Side-chain requirements for a minibinder against a Jannaschia PRC-barrel domain protein

The target is a PRC-barrel domain protein from Jannaschia, of which the sequence used here may represent a single domain. Its site combines a short helix with neighbouring loops, presenting small hydrophobic side chains and exposed backbone among charged residues.

Target sequence: MRPLHILSILTLPIIPMPASAQSLPDRQDVLSSATDVASEIADAAEDRLLIADILGREMIGADGNSIGTVENFVVLPGGNLVAAVIARKDGSRIALPWKAVQAGLAVEGSDITLPMSGEEIDGSEPLRKLTDSLDL

The starting design is a helical minibinder of 91 residues: NKASIKPILDFFRDQGKGISEESTKNYIVKQINKFLSKDRSLEEIKEFFKEMKELLEELRSEGILSEKLVDELIEILDEKREEAIEKKLNQ

Predicted complex (target, then binder):
């Protein structure tokens, strides 16, 4: 009986051990994370945004017409802010990419001026697909 | 207090070719007018117009905005900058 028969069972499941022990943070890991976040906030200075300061603000298209008001935001499970939800006058909802809203916030003012006209927004296949992908 | 135009540059790099020249012009002019609607220091005025001009030149060099549109917008920028500086110096 040769041990070669046992060695041919080297097909033993090679289970790469996940870092499951790393998924159990202790108290020190939590406190260190808070310190890192505080540093990031301090580094952002006046460039930081509070969601409460944006909610309810009117969005104006490049043509000067109202698009609607900021009603909500979309944050993905990874923490990324990816879209704003706009309430239209007709009661419908649309989503806009966060980059477009950031461009509208670039110069401080009472409204958020988008780089697109209302017609360009209404005719945009990518924006319609974005809106359809959300449960609005 | 301070206008940050980087989000404008980032948006136009990503989506600018899909925006009409009329909408682009109207948007840029509205942002200039929004900036000037607040009381600004001379240094803020000079810095804003410098950064806006650099943004337009970069978008032109990347082929996102046409030469004609950028030339028109730079002329508007230069006129508005001169007006704002003169107004500030006469305070």
């Amino acid at each position: 009986m040769r041990p070669l028969h046992i060695l041919s069972i080297l097909t033993l499941p090679i289970i790469p051990m996940p870092a499951s022990a790393q998924s159990l943070p202790d108290r020190q890991d939590v406190l260190s994370s808070a310190t890192d976040v505080a540093s990031e906030i301090a580094d952002a200075a006046e460039d930081r945004l509070l969601i409460a300061d944006i909610l309810g603000r009117e969005m104006i298209g490049a043509d000067g017409n109202s698009i609607g008001t900021v009603e909500n935001f979309v944050v993905l499970p990874g923490g990324n802010l990816v879209a704003a939800v706009i309430a239209r006058k007709d009661g419908s909802r649309i989503a806009l990419p966060w980059k477009a809203v950031q461009a509208g916030l670039a110069v401080e003012g009472s409204d958020i001026t988008l780089p697109m006209s209302g017609e360009e927004i209404d005719g945009s296949e990518p924006l319609r697909k974005l809106t359809d992908s959300l449960d609005l | 207090n301070k206008a940050s135009i980087k989000p404008i540059l980032d948006f136009f790099r990503d989506q600018g070719k899909g925006i009409s020249e009329e909408s682009t012009k109207n948007y840029i002019v509205k942002q200039i007018n929004k900036f000037l609607s607040k009381d600004r220091s001379l240094e803020e005025i000079k810095e804003f117009f410098k950064e806006m001009k650099e943004l337009l030149e970069e978008l032109r060099s990347e082929g996102i905005l046409s030469e004609k549109l950028v030339d028109e917008l730079i002329e508007i920028l230069d006129e508005k900058r001169e007006e704002a500086i003169e107004k500030k110096l006469n305070q």

All structures and effects described here are computed predictions, not measurements. Initially, the binder's first helix lies along the target helix from Lys99 to Ala106, while its second helix meets target Val107 and the loop from Asp111 to Pro115. Each variant is made from, and compared with, the best design so far, termed the template.

1. The variant p.Ser20Arg + p.Tyr27Glu ranks far worse than the starting design. In the template, binder Ser20 hydrogen-bonds to target Glu120 from the loop after the first helix. Tyr27, on the binder's second helix, lies against target Thr113, Leu114 and Pro115 and hydrogen-bonds to the Ala103 backbone. The variant cannot be placed reliably on the target. A carboxylate probably suits this largely nonpolar patch poorly, although the two replacements cannot be separated.

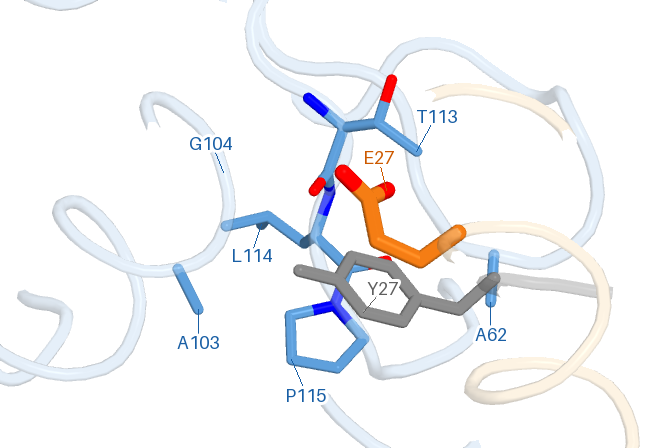
The p.Tyr27Glu replacement, overlaid on the template's pose, with the old side chain in gray, the new one in orange and target residues, including Ala103 and Pro115, in blue. Here and below, any dashes link polar atoms that lie close in one sampled model; only those that persist from model to model count as bonds in the text.

2. Introducing p.Pro7Ser + p.Tyr27Ser is predicted to impair binding severely. Pro7, in the binder's first helix, normally rests against target Gln102, and with both serines present no dependable complex emerges. Each replacement exchanges a ring for a small polar group, so lost packing at either position could be responsible.

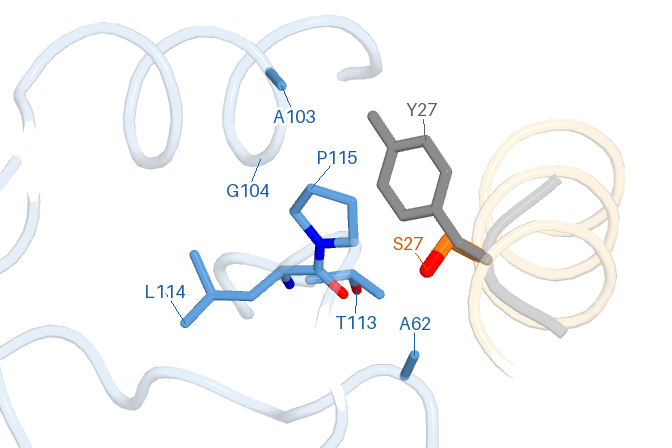
The p.Tyr27Ser replacement, overlaid on the template's pose, near target Ala103, Thr113, Leu114 and Pro115.

3. On its own, p.Ser20Trp comes out far behind in the prediction. Binder Ser20 engages target Glu120 through both its backbone and its hydroxyl, whereas the tryptophan variant has no well-defined binding position. The indole presumably cannot reproduce this compact arrangement around the carboxylate and may crowd it.

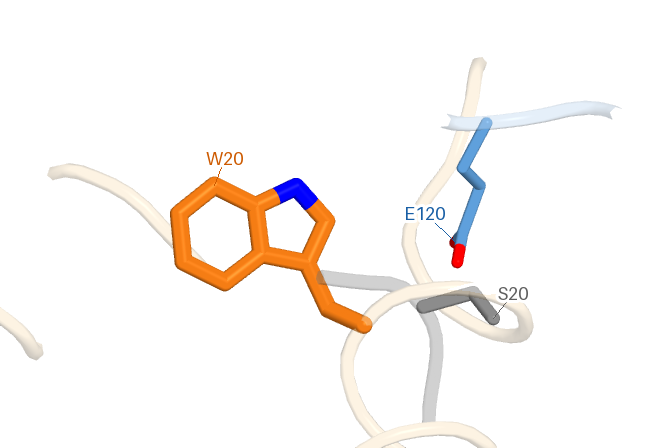
The p.Ser20Trp replacement beside target Glu120, overlaid on the template's pose.

4. The replacement p.Ala3Met is predicted to improve binding and enters the template. In the binder's N-terminal loop, alanine only grazes target Ala106, while methionine settles against target Val107. Its longer, flexible side chain plausibly covers this hydrophobic residue well enough to offset the accompanying loss of packing there by Phe48 of the binder's third helix.

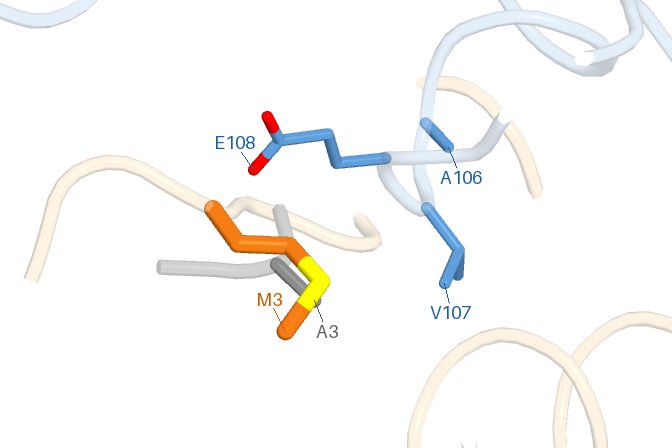
The p.Ala3Met replacement with target Ala106, Val107 and Glu108.

5. Combining p.Met3Leu + p.Ser23Arg is predicted to be highly damaging. Binder Met3 had covered target Val107, and Ser23, early in the binder's second helix, had hydrogen-bonded to target Glu120; the variant's placement is uncertain. Arginine may be too long for the serine's role despite its complementary charge, but the leucine could also contribute.

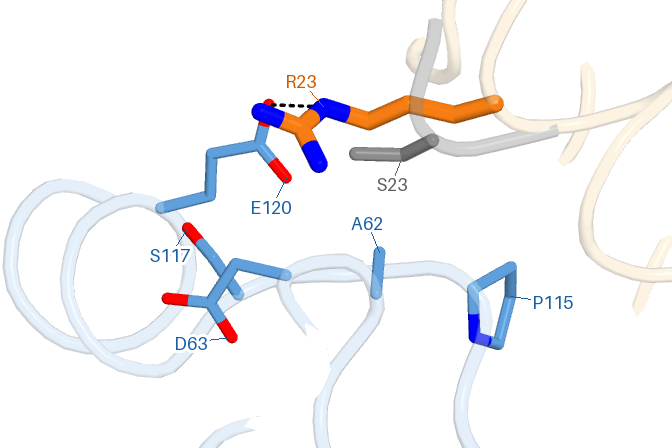
The p.Ser23Arg replacement near target Ala62, Asp63, Pro115, Ser117 and Glu120.

6. With p.Asn1Trp + p.Lys2Gln, the design ranks worse. In the template, these terminal binder residues make only glancing contact with target Glu46 and, for Lys2, Asp47. The new residues remain similarly peripheral, with tryptophan also brushing target Ala106 and Glu108. Removing a positive charge near acidic residues, without adding firm packing, may explain the decline.

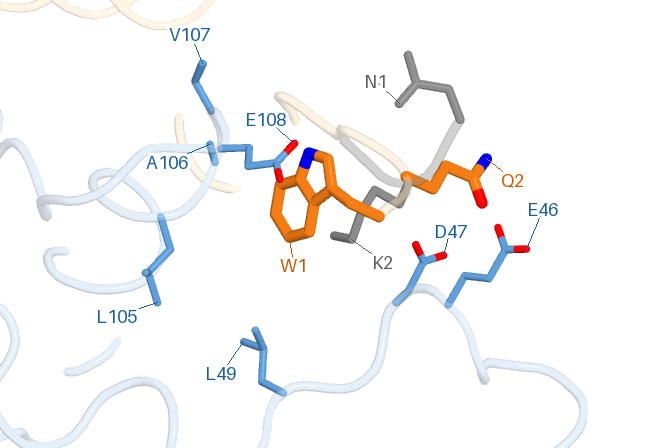
The p.Asn1Trp + p.Lys2Gln replacements near target Glu46, Asp47, Ala106 and Glu108, with the old binder overlaid on the new pose.

7. The variant p.Asn1Glu + p.Lys2Leu + p.Phe11Val + p.Tyr27Leu is predicted to destabilize the complex greatly. It removes binder Phe11, which sits against target Ala100, Ala103 and Pro115, together with the ring of binder Tyr27, and no credible binding arrangement remains. Smaller aliphatic residues probably underfill this central region, though the more negative terminus may also be unfavourable near target Glu46 and Asp47.

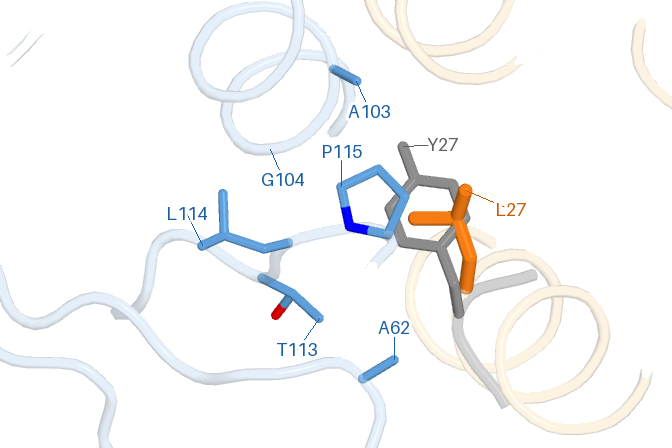
The p.Tyr27Leu replacement, overlaid on the template's pose, with target Ala103 and Thr113 to Pro115.

8. The single replacement p.Ile19Val ranks far worse. Isoleucine in the binder's connecting loop presses against target Met116, whereas valine, one carbon smaller, only skims Pro115, Met116 and Glu120. In this template, the extra reach appears to be needed for close packing.

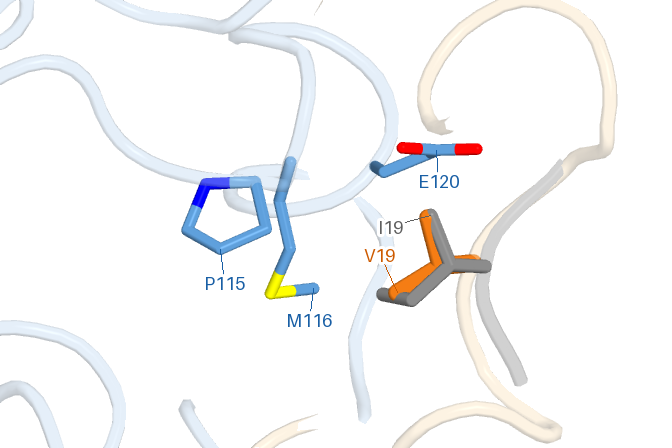
The p.Ile19Val replacement with target Pro115, Met116 and Glu120.

9. For p.Asn1Asp, the prediction is strongly impaired binding. The binder's first residue loses its faint contact with target Glu46, while elsewhere binder Ile19 gains packing against target Pro115 and binder Lys34 forms a salt bridge with target Asp111. Repulsion from Glu46 is conceivable, but the contacts do not explain so large an effect.

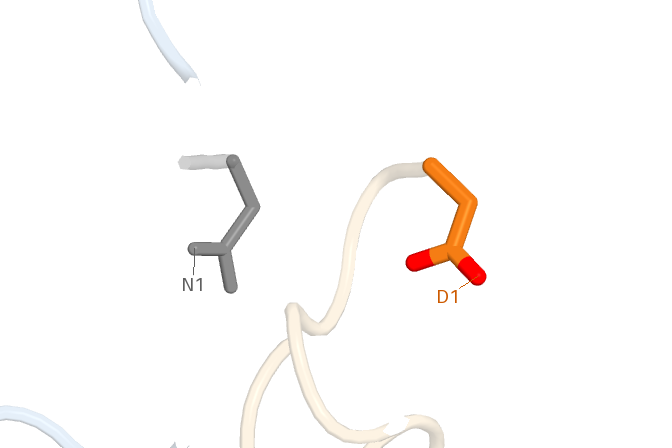
The p.Asn1Asp replacement, with the old binder overlaid on the new pose and no target residue near enough to be drawn.

10. The variant p.Asp14Ser falls far behind the template in the prediction. Aspartate on the binder's first helix lies against target Lys99, while serine maintains no consistent target contact. The likely cost is the loss of both reach and a negative charge beside the lysine.

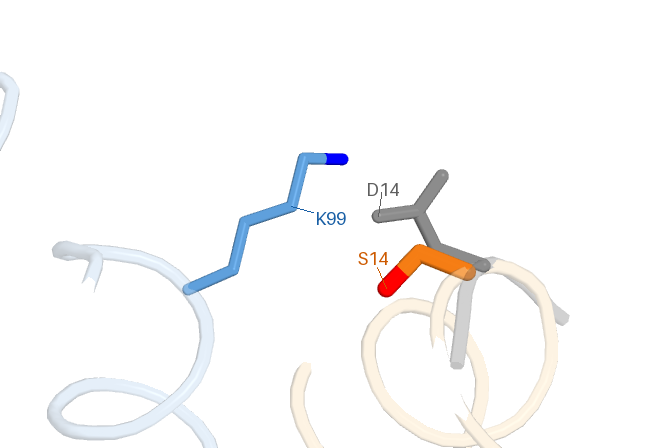
The p.Asp14Ser replacement beside target Lys99.

11. Together, p.Gln15Tyr + p.Tyr27Phe are predicted to be advantageous, and both are carried forward. Binder position 15, previously without a stable contact, now lays a ring against target Lys99. Binder Phe27 gives up the hydrogen bond to target Ala103 but fits against that residue and retains Thr113, Leu114 and Pro115. Binder Pro7 and Ile8 also gain packing with target Ala106 and Ala103, respectively. Neither replacement can be credited alone, but the hydroxyl at position 27 appears dispensable here.

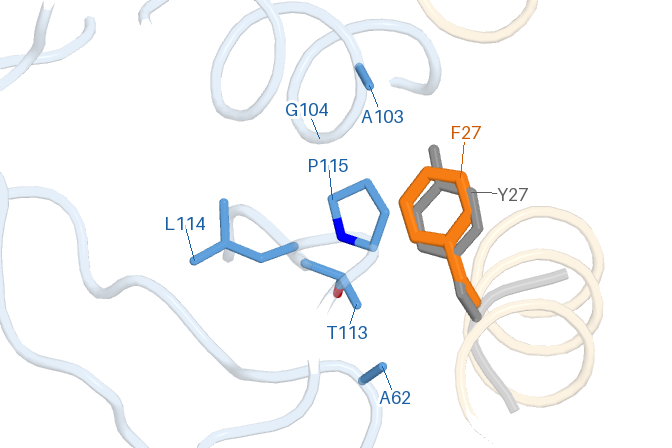
The p.Tyr27Phe replacement near target Ala103, Thr113, Leu114 and Pro115.

12. The replacement p.Phe35Trp ranks worse than this new template. On the binder's second helix, tryptophan turns a marginal contact with target Val107 into close packing. Binder Gln31 gains a hydrogen bond to the target Ala103 backbone, but binder Pro7 loses its packing against target Ala106. The larger ring may shift the helices, so that local gains carry a cost elsewhere.

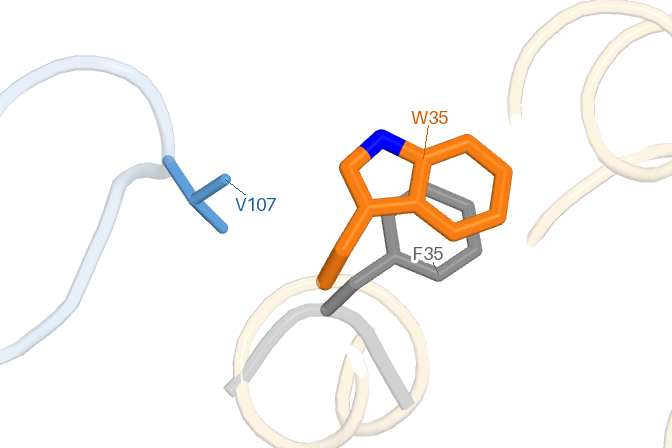
The p.Phe35Trp replacement beside target Val107.

13. The variant p.Phe12Trp + p.Gly18Leu + p.Ile19Val + p.Lys38Phe comes out ahead in the prediction and becomes the template. Leu18, at the end of the binder's first helix, reaches target Pro126 and Leu127, where glycine had no regular partner. Binder Trp12 retains contact with target Pro115, and binder Val19 rests on that proline instead of Met116. Phe38, in a binder loop, exchanges a salt bridge with target Glu108 for packing across Glu108 and Gly109. Since p.Ile19Val alone ranks far worse, its new neighbours may accommodate it or simply outweigh its cost; the individual contributions remain unresolved.

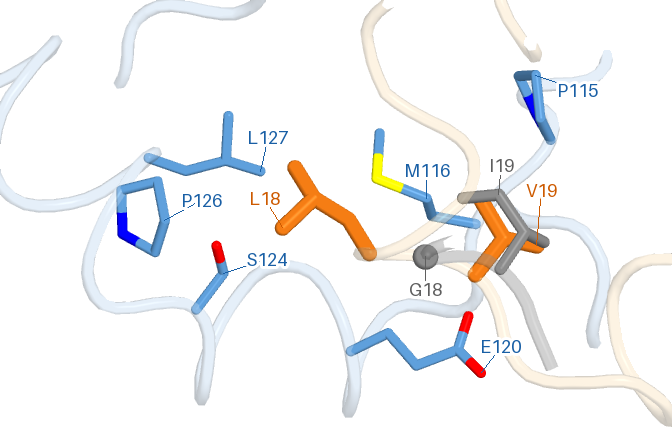
The p.Gly18Leu + p.Ile19Val replacements near target Pro115, Met116, Pro126 and Leu127.

14. Introducing p.Gln31Asn + p.Phe38Trp is predicted to destabilize the complex. Binder Asn31 still meets target Val107, as glutamine did, but binder Trp38 merely brushes target Glu108 and no longer covers Gly109. Packing also disappears between binder Pro7 and target Ala106, and between binder Val19 and target Pro115. This suggests a broader loosening that either replacement could cause.

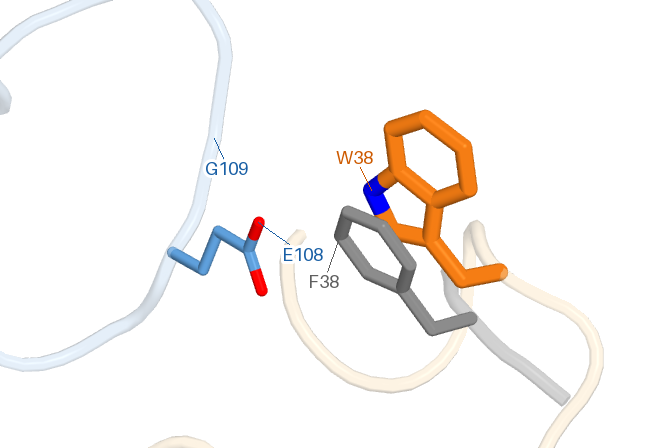
The p.Phe38Trp replacement with target Glu108 and Gly109.

15. The pair p.Tyr15Trp + p.Ser20Ala ranks far worse. Binder Tyr15 spans target Pro97 and Lys99; tryptophan keeps Pro97 but trades Lys99 for Pro126 and Leu127. Binder Leu18 and Val19 lose their packing with target Leu127 and Pro115, respectively, and binder Ala20 preserves only the backbone hydrogen bond to target Glu120. Competition for the surface under Leu18 and loss of the serine hydroxyl are both plausible causes.

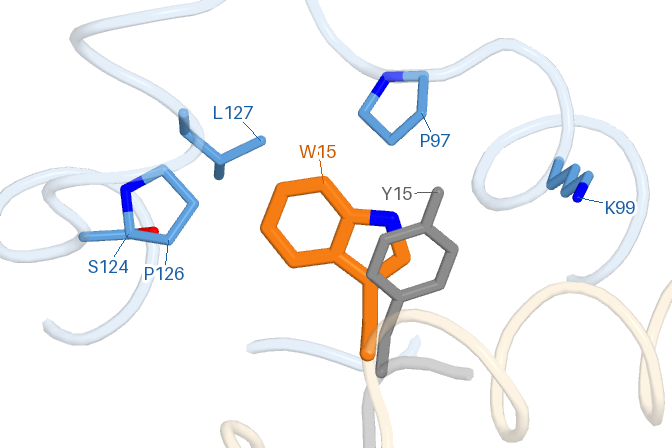
The p.Tyr15Trp replacement near target Pro97, Lys99, Pro126 and Leu127.

16. The variant p.Ile8Lys + p.Phe35Glu + p.Phe38Ile + p.Phe48Tyr is predicted to be severely damaging. In the template, binder Ile8 contacts target Ala103 and Ala106, binder Phe38 covers target Glu108 and Gly109, and binder Phe35 and Phe48 lightly touch target Val107. The variant has no reliably modelled position on the target. Placing charges at hydrophobic positions could disturb the interface or the binder's own fold, although no single cause is isolated.

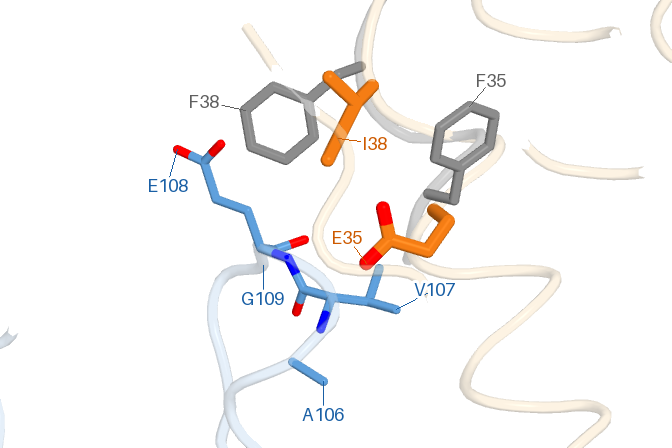
The p.Phe35Glu + p.Phe38Ile replacements, overlaid on the template's pose, with target Ala106 to Gly109.

The best design overall is variant 13, which ranks far better than the starting design and has a confidently predicted interface. It carries p.Ala3Met + p.Phe12Trp + p.Gln15Tyr + p.Gly18Leu + p.Ile19Val + p.Tyr27Phe + p.Lys38Phe.

Final sequence: NKMSIKPILDFWRDYGKLVSEESTKNFIVKQINKFLSFDRSLEEIKEFFKEMKELLEELRSEGILSEKLVDELIEILDEKREEAIEKKLNQ

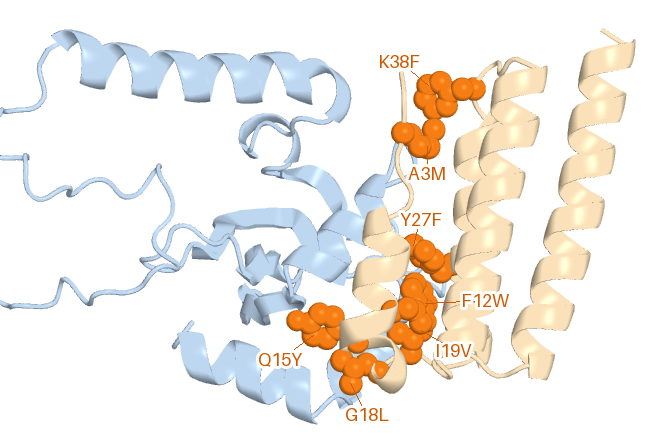
The final complex, with the target in pale blue, the binder in pale orange and side chains that differ from the start as orange spheres.

The predictions favour a hydrophobic centre, with aromatic binder residues at positions 11, 12 and 27 around target Pro115, and binder Pro7 and Ile8 against the target helix. They also favour extending this surface, with methionine at binder position 3 reaching target Val107. Binder Tyr15, Leu18 and Phe38 extend it towards target Lys99, Pro126 and Gly109, respectively, although these are supported only in combination with other replacements.

Around this centre, the preferred design keeps compact polar partners: binder Ser20 and Ser23 for target Glu120, and binder Asp14 for target Lys99. Binder Lys30 pairs with target Asp111 and binder Lys34 hydrogen-bonds to the target backbone, though neither is varied. The predictions disfavour bulk at binder position 20, serine at 14, an acidic first residue, tryptophan at 35, and shortening Ile19 in isolation. Combinations that remove the central rings or put charges at hydrophobic positions also rank far worse.